The target was an HTH marR-type domain-containing protein from Sulfolobaceae.

Target sequence: MDYTLSETAQKLLVALLKKDGVTIRELIDLAEVNNTPALRALEELQKYKLIREERETTFPRRRLIYLTDDGKYVATRIKEIMEVLVKNHPPI

Starting nanobody binder, numbered sequentially along the chain: QVQLQESGGGLVQPGGSLRLSCAASGSTIRNSNVGWYRQAPGKQREPVAISATFSVEVYAEPVKGRFTISRDNAQNKVYLQMNSLKPEDTAVYYCWLRKRGESEGSWGQGTQVTVSS

Predicted complex (target, then binder):
């Protein structure tokens, strides 16, 4: 499959939809994912221009992860899909 | 083995609020689906609020806007904040957890919520 997003990448996107402008550490905790898959997933997301990184202008000048406009669009669609799946098949 | 212990139920007047807690032991709630179900007398157990993977939260229609599920992964607890309670919310409320990759979840023993004047 030439165009795909890993499960971890999808989890990072939806977590960023709830709160972006976070460090990688904060994002890993918010998305409840493991470090190594998260780092690979961040590379996927950057490749597709779904996230961007900014450094703070004041001390301590942390590196913060944001959704791009396309990232927000994709993350919203993923969230909507998951909501429908859970709603239509509540687990027992 | 996962064990779930609910607390915070009780008797409350219509319009009141309650906060249910569920303490999990034997497994972490991190990266698990968790939720609250309820069963009123003579009715089937029904989902109330589910905190699923992908940071997704789903609510039953009758409780939207009034109930909020949350979790504290550090304390291994799940919560249900219930506001604007109505008599039809009267039920036994069950905590539920299903680990990633499992076909069935685990249930708590339940906590009674009674909404009556």
């Amino acid at each position: 499959m030439d165009y795909t997003l890993s499960e971890t990448a999808q989890k990072l996107l939806v977590a960023l939809l709830k709160k972006d402008g976070v460090t990688i550490r904060e994002l890993i905790d918010l998305a409840e994912v493991n470090n190594t898959p998260a780092l690979r997933a961040l590379e996927e997301l950057q490749k597709y221009k779904l996230i961007r990184e900014e450094r703070e202008t004041t001390f301590p000048r942390r590196r913060l992860i944001y959704l791009t406009d396309d990232g927000k669009y994709v993350a919203t669609r993923i969230k909507e899909i998951m909501e429908v799946l859970v709603k239509n098949h509540p687990p027992i | 083995q996962v064990q779930l212990q609910e607390s915070g139920g009780g008797l409350v007047q219509p319009g009141g609020s309650l906060r249910l807690s569920c303490a999990a032991s034997g497994s972490t709630i991190r990266n698990s689906n968790v939720g609250w179900y309820r069963q009123a007398p003579g009715k089937q157990r029904e989902p109330v609020a589910i905190s699923a993977t992908f940071s997704v939260e789903v609510y039953a229609e009758p409780v939207k806007g009034r109930f909020t599920i949350s979790r504290d992964n550090a304390q291994n607890k799940v919560y249900l904040q219930m506001n604007s309670l109505k008599p039809e919310d009267t039920a036994v409320y069950y905590c539920w957890l299903r680990k990633r990759g499992e076909s069935e979840g685990s249930w708590g023993q339940g906590t009674q919520v009674t909404v009556s004047s």

All structures and binding outcomes described here came from computation, and none was measured.

The first variant carried N31→G in the binder's CDR1, and predicted affinity was higher. N31 had hydrogen-bonded to target K11 and, through its backbone, to target E32. Glycine gave up the first bond and kept the second. Next door, binder R30 gained a hydrogen bond to the backbone of target I28 and a salt bridge with target D29. Glycine's small size and flexibility may have let the loop settle so that the arginine could reach this helix. The variant became the current lead.

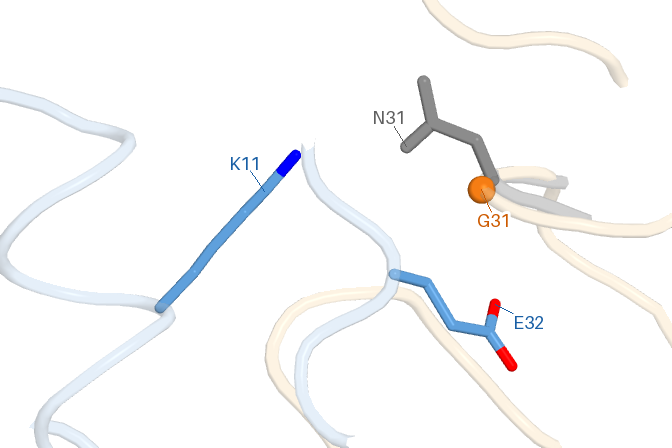
N31→G near target K11 and E32, with the old side chain in gray, the new one in orange and target residues in blue. The close-ups each come from a single predicted structure, whose polar contacts are dashed; the text follows the consensus of the predictions, so the two can differ.

Combining F54→W in CDR2 with R100→Y in CDR3 was predicted to weaken binding. F54 had rested against target E7, Q10, K11 and M82, and tryptophan kept all of these while adding I78. Tyrosine replaced R100's salt bridge to target E7 with a neutral hydrogen bond. Binder E57 gained a salt bridge with target K18, but binder S55 lost hold of that lysine and binder A52 left target V86. The larger ring may have displaced its CDR2 neighbors, though the two mutations could not be judged separately. Neither was kept.

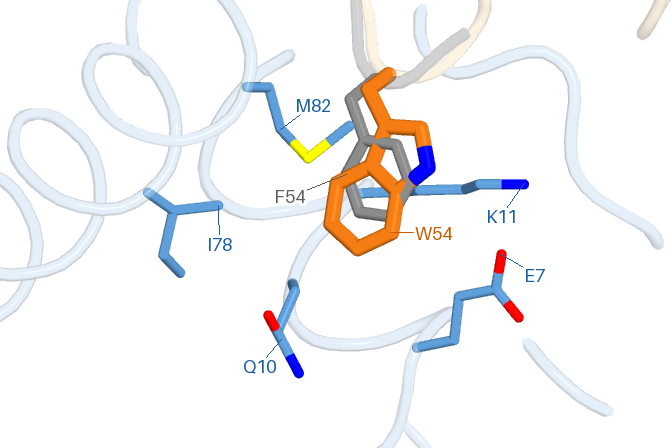
F54→W with target E7, Q10, K11, I78 and M82.

With V58→I in CDR2 and R98→Y in CDR3, computed binding stayed about level. The binder's valine had touched target V86 and K87, while isoleucine touched E83 and V86, a little shifted along the same helix. Neither residue at binder position 98 made a lasting contact. Target K18 again traded binder S55 for a salt bridge with E57. These looked like roughly even exchanges, and the current lead stood.

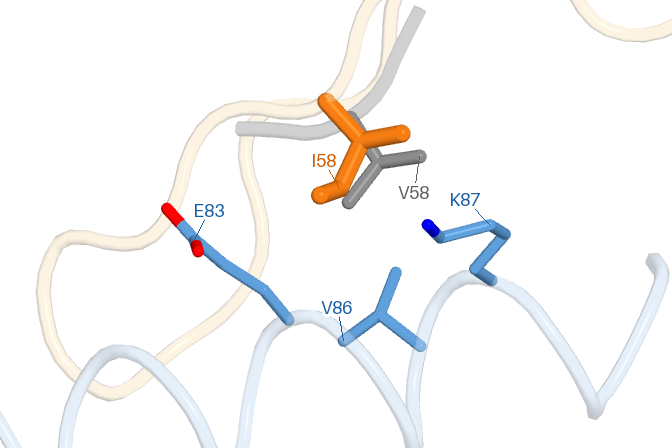
V58→I beside target E83, V86 and K87.

A variant pairing F54→L with W96→F in CDR3 underperformed in silico. Leucine left the phenylalanine's site and lay against target L30 and E32, its backbone hydrogen-bonding to K18 and E32. Binder W96 had no stable contact in the current lead, whereas F96 reached target P91 and I92, and binder N33 also met P91. In CDR2, however, A52 lost target V86, V56 lost target E83, and S55 lost its bond to target K18. The rearrangement of that loop may have cost more than the new contacts returned. Both mutations were dropped.

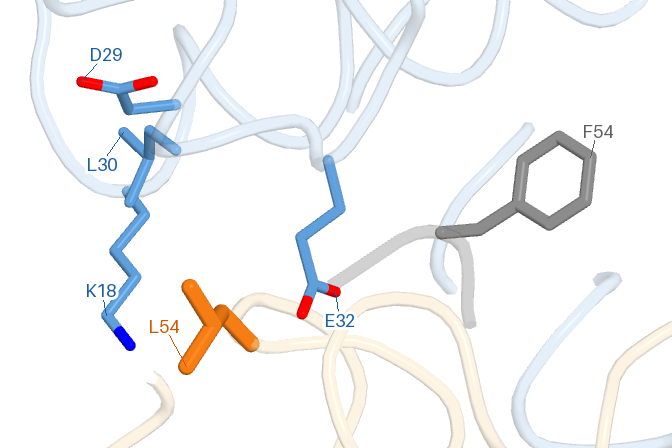
F54→L with target K18, D29, L30 and E32, the old binder superimposed on the new pose.

S55→F, in CDR2, sent computed binding sharply down. The serine had sat against target K18 and hydrogen-bonded to it through the backbone. Phenylalanine lost that bond and spread over target V14, A15, K18 and L30. Neighboring binder F54 shifted off target E7 and picked up V14 and I78. A largely nonpolar patch would seem to suit an aromatic ring, but making room for one probably pushed the loop out of a better fit. Serine was retained.

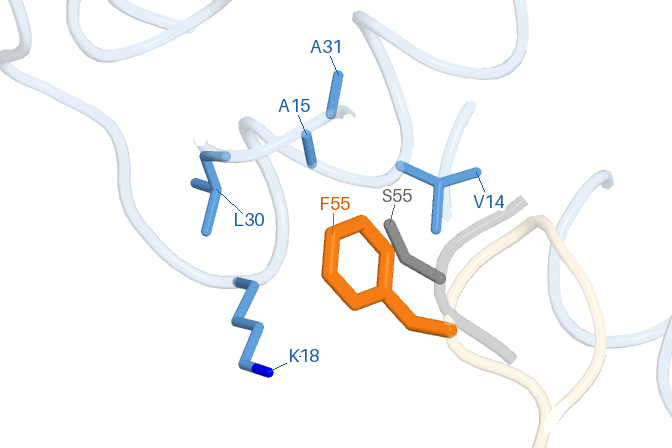
S55→F among target V14, A15, K18, L30 and A31.

Predicted affinity was much lower for R30→T in CDR1 together with R100→T. Binder R30 had hydrogen-bonded to the backbones of target I28 and V33, paired with D29 and leaned on E32. The short, uncharged threonine kept only the E32 contact. At binder position 100, threonine lost the salt bridge to target E7 and formed nothing steady in its place. Removing two long, positive side chains from acidic surroundings plausibly explained the drop, although their shares were not separated. The variant was discarded.

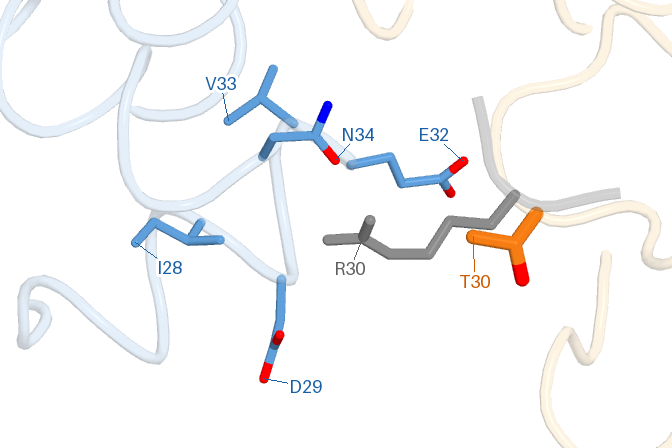
R30→T with target I28, D29, E32, V33 and N34.

F54→M alone was expected to hurt considerably. Methionine still lay against target Q10, K11 and M82 but no longer reached E7. Binder A52 lost target V86 and binder S55 lost target K18, while binder R98 gained a hydrogen bond to the backbone of target I92. A flexible chain may have supported CDR2 less well than the flat ring, though these modest changes did not fully explain the size of the loss. The current lead was unchanged.

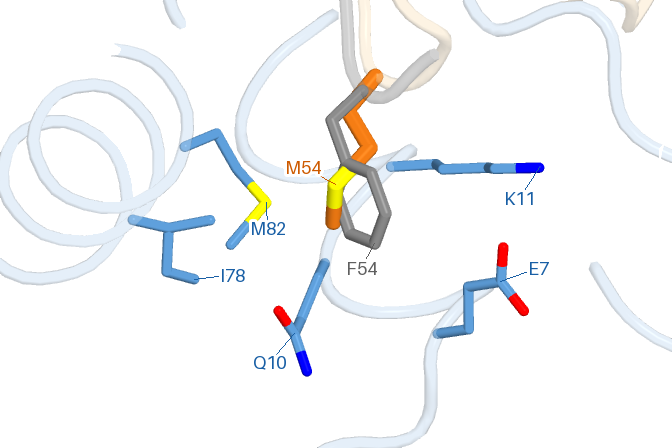
F54→M with target E7, Q10, K11, I78 and M82.

For S55→Y, computed binding went down. Like phenylalanine at this position, tyrosine covered target V14, A15, K18 and L30, gave up the backbone bond to K18 and drew binder F54 away from target E7. It also hydrogen-bonded to the backbone of target L30, which may be why its penalty was milder. The two rings together suggested that bulk fit poorly here, and the mutation was not kept.

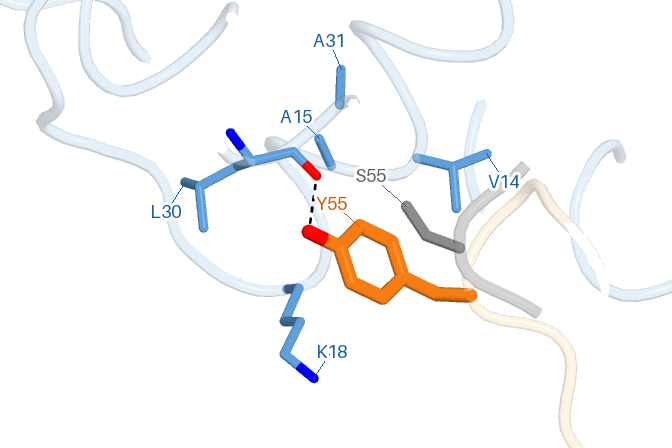
S55→Y among target V14, A15, K18, L30 and A31.

The F54→I variant had lower predicted affinity. Isoleucine abandoned target E7, Q10, K11 and M82 and only grazed A15. Binder A52 lost target V86, and binder S55 lost its bond to target K18. Hydrophobic character alone was evidently not enough at this position. The contacts did not explain why isoleucine cost less than methionine, which had preserved more of them. Phenylalanine stayed in the current lead.

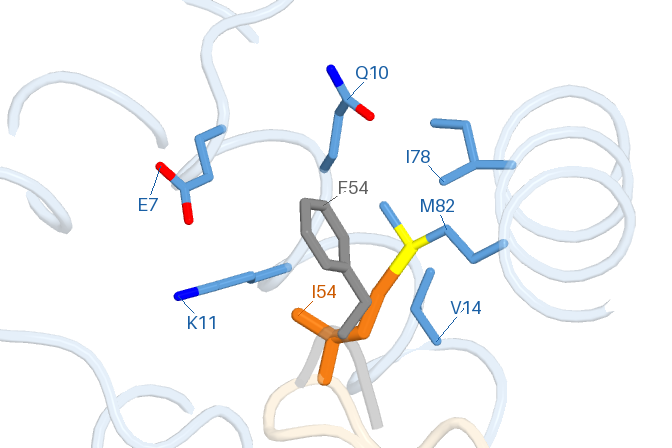
F54→I with target E7, Q10, K11, V14, I78 and M82.

R100→N left predicted affinity essentially unchanged. The binder's arginine had formed a salt bridge with target E7 but also placed a positive charge near target K11. Asparagine hydrogen-bonded to E7 without that repulsion, so the loss and the relief may have cancelled. Binder S55 also let go of target K18, which suggested that this contact was not decisive by itself. The result hinted that R30 had mattered more in the double threonine variant, although threonine, unlike asparagine, had kept no bond to E7. R100 was retained.

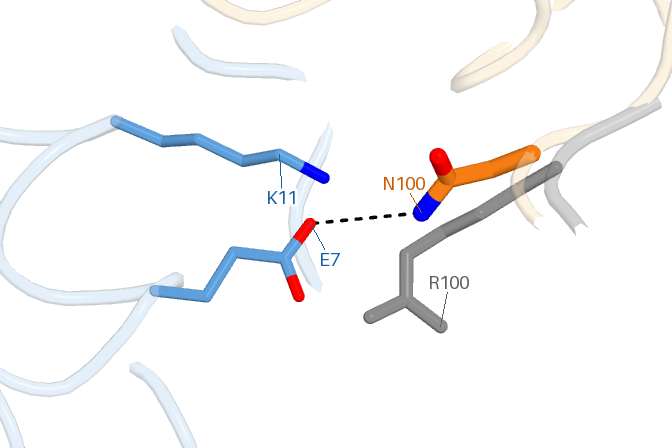
R100→N near target E7 and K11.

The reversion G31→N, made alongside R98→K, was predicted to weaken binding. Asparagine kept the backbone bond to target E32 without recovering its original bond to K11. Lysine reached the backbone of target I92, where the arginine had held no steady contact. Binder R30, meanwhile, lost its links to target I28 and D29, the same ones that had appeared with glycine. That mirror image supported the idea that G31 helped position R30, even though the lysine's effect was not isolated. Neither mutation was carried forward.

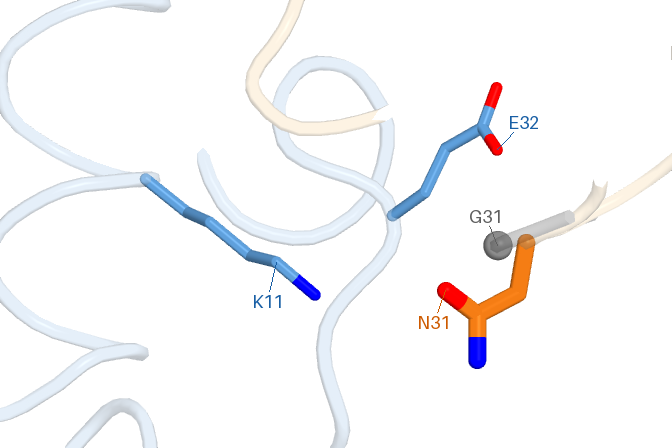
G31→N near target K11 and E32.

Two CDR2 mutations, T53→S and S55→A, were together expected to hurt. Binder position 53 only brushed target K11 with either side chain. Alanine at position 55 lost the backbone bond to target K18 and made just faint contact with V14 and K18, and binder A52 lost target V86. Trimming both side chains may have loosened the loop, so being small did not appear sufficient. The current lead kept T53 and S55.

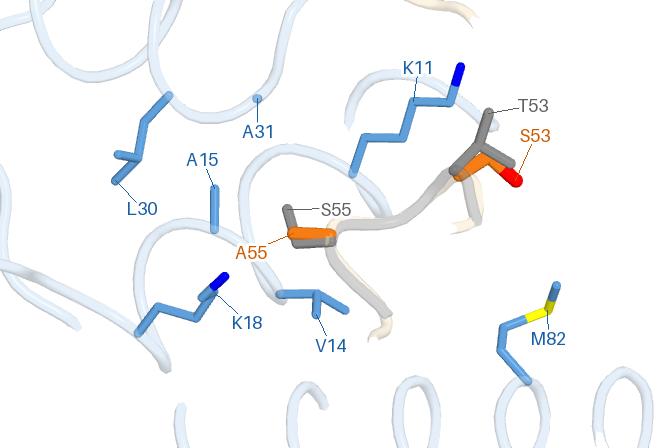
T53→S and S55→A with target K11, V14, A15, K18, L30, A31 and M82.

W96→L outperformed the current lead in silico. The tryptophan had touched target P91 in the starting design but had no persistent contact in the current lead. Leucine nestled against P91 and I92 at the target's C-terminus, and binder N33 also came against P91. A smaller nonpolar side chain probably let this hydrophobic tail lie closer to the binder. F96 had made the same contacts, so any benefit from it may have been masked by the accompanying F54→L. The leucine variant became the current lead.

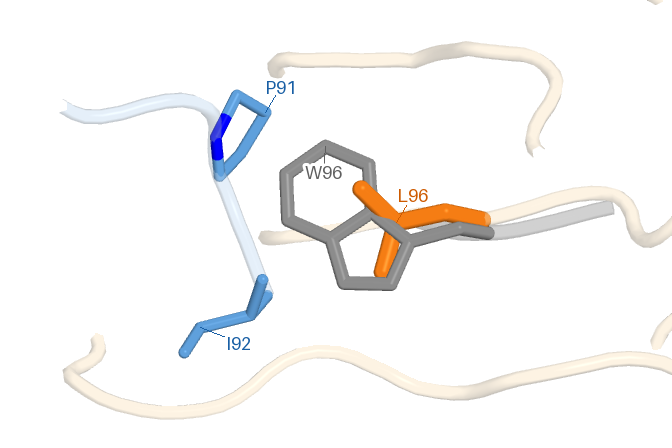
W96→L beside target P91 and I92.

Computed binding went up with F54→P and E104→I, the latter in CDR3. Proline left the phenylalanine's site at target E7, Q10, K11 and M82, lying against E32 and hydrogen-bonding to K18 through its backbone. Binder S55 lost its own bond to that lysine and gained contact with target V14, while binder A52 lost target V86. Binder position 104 barely reached target I92 before or after.

Leucine at position 54 had made similar contacts in a variant with lower predicted affinity, so the contacts alone did not explain the gain. Proline's rigidity may have steadied the rearranged loop, or removing E104's charge may have contributed. Both mutations entered the current lead, with the credit unresolved.

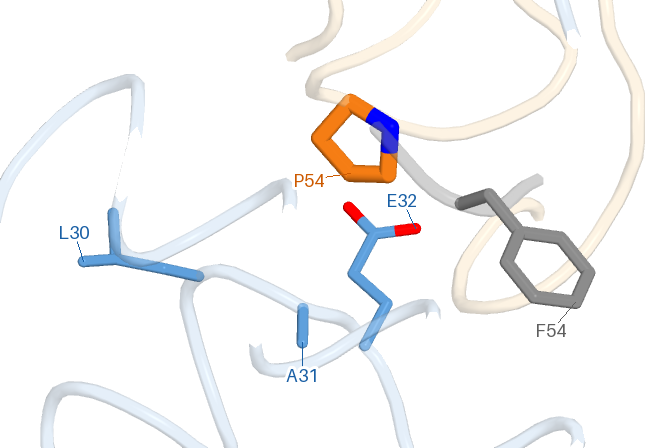
F54→P with target L30, A31 and E32, the old binder superimposed on the new pose.

R98→Q with G105→Y, both in CDR3, was predicted to weaken binding severely. Binder R98 by then rested on target P91, and glutamine did likewise. G105 had formed a backbone-to-backbone hydrogen bond with target I92, which tyrosine replaced with side-chain contact. In the binder's framework, W107 lost target I92 and R71 no longer lay against target E32. A bulky ring may have crowded the target's tail out of place, though the glutamine could also have played a part. The pair was rejected.

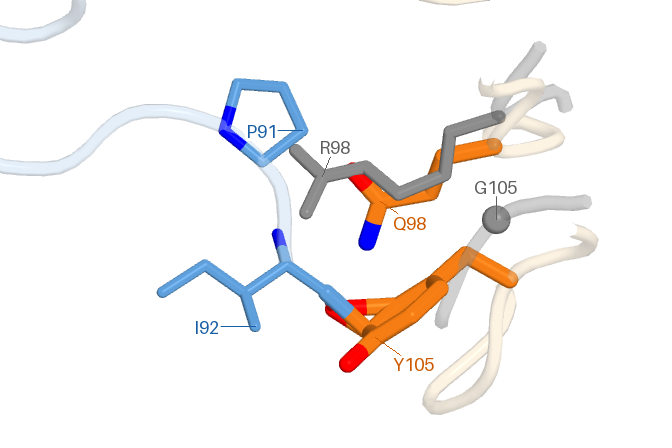
R98→Q and G105→Y next to target P91 and I92.

With T53→V, predicted affinity was far lower. The threonine had hardly touched target K11, whereas valine pressed against target E32. Binder P54 lost E32 and its backbone bond to K18, moving toward target K11, V14 and A31, and binder N33 lost target P91. Valine is about the size of threonine but has a methyl in place of the hydroxyl, so that polar group may have helped hold CDR2 in shape. The mutation was not kept.

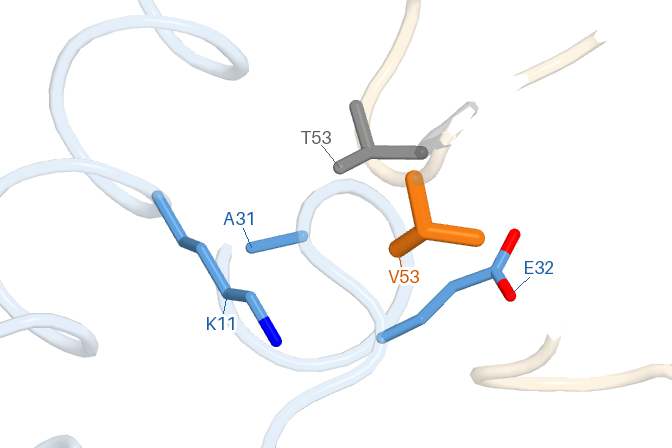
T53→V with target K11, A31 and E32.

The best design overall carried N31→G, F54→P, W96→L and E104→I. Its predicted affinity was far higher than that of the starting nanobody, and its interface was modelled with confidence.

Final sequence: QVQLQESGGGLVQPGGSLRLSCAASGSTIRGSNVGWYRQAPGKQREPVAISATPSVEVYAEPVKGRFTISRDNAQNKVYLQMNSLKPEDTAVYYCLLRKRGESIGSWGQGTQVTVSS

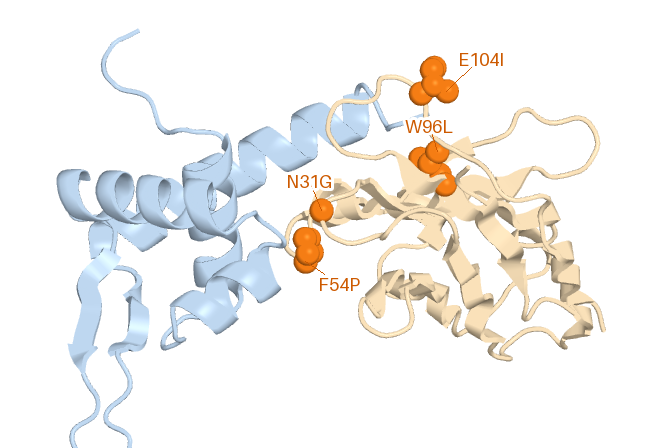
The final complex, with the target in pale blue, the binder in pale orange and side chains that differ from the start as orange spheres.

Against this target, the predictions favored a long, positive side chain at binder position 30, reaching the acidic stretch from target I28 to V33, with glycine beside it at position 31. Binder R71 and N73 added a salt bridge and a hydrogen bond to target E32. At the target's P90–I92 tail, the predictions favored leucine over tryptophan at binder position 96, and glycine at 105 with its backbone bond to I92. Binder N33, Y37, P47, R98 and W107 completed that site. The target helix from M82 to K87 was covered by the aliphatic binder residues I50, V56 and V58, though these were little tested.

In CDR2, the preferred residues were threonine at 53, serine at 55 and proline at 54, the last seen only together with I104. At binder position 100, arginine and asparagine served about equally as partners for target E7. The predictions argued against aromatic rings at 55, valine at 53, and methionine or isoleucine at 54. Variants that shortened R30 or put bulk at 105 also had much lower predicted affinity, each alongside a second mutation. Extra contact from a larger side chain was not expected to help where it displaced its neighbors.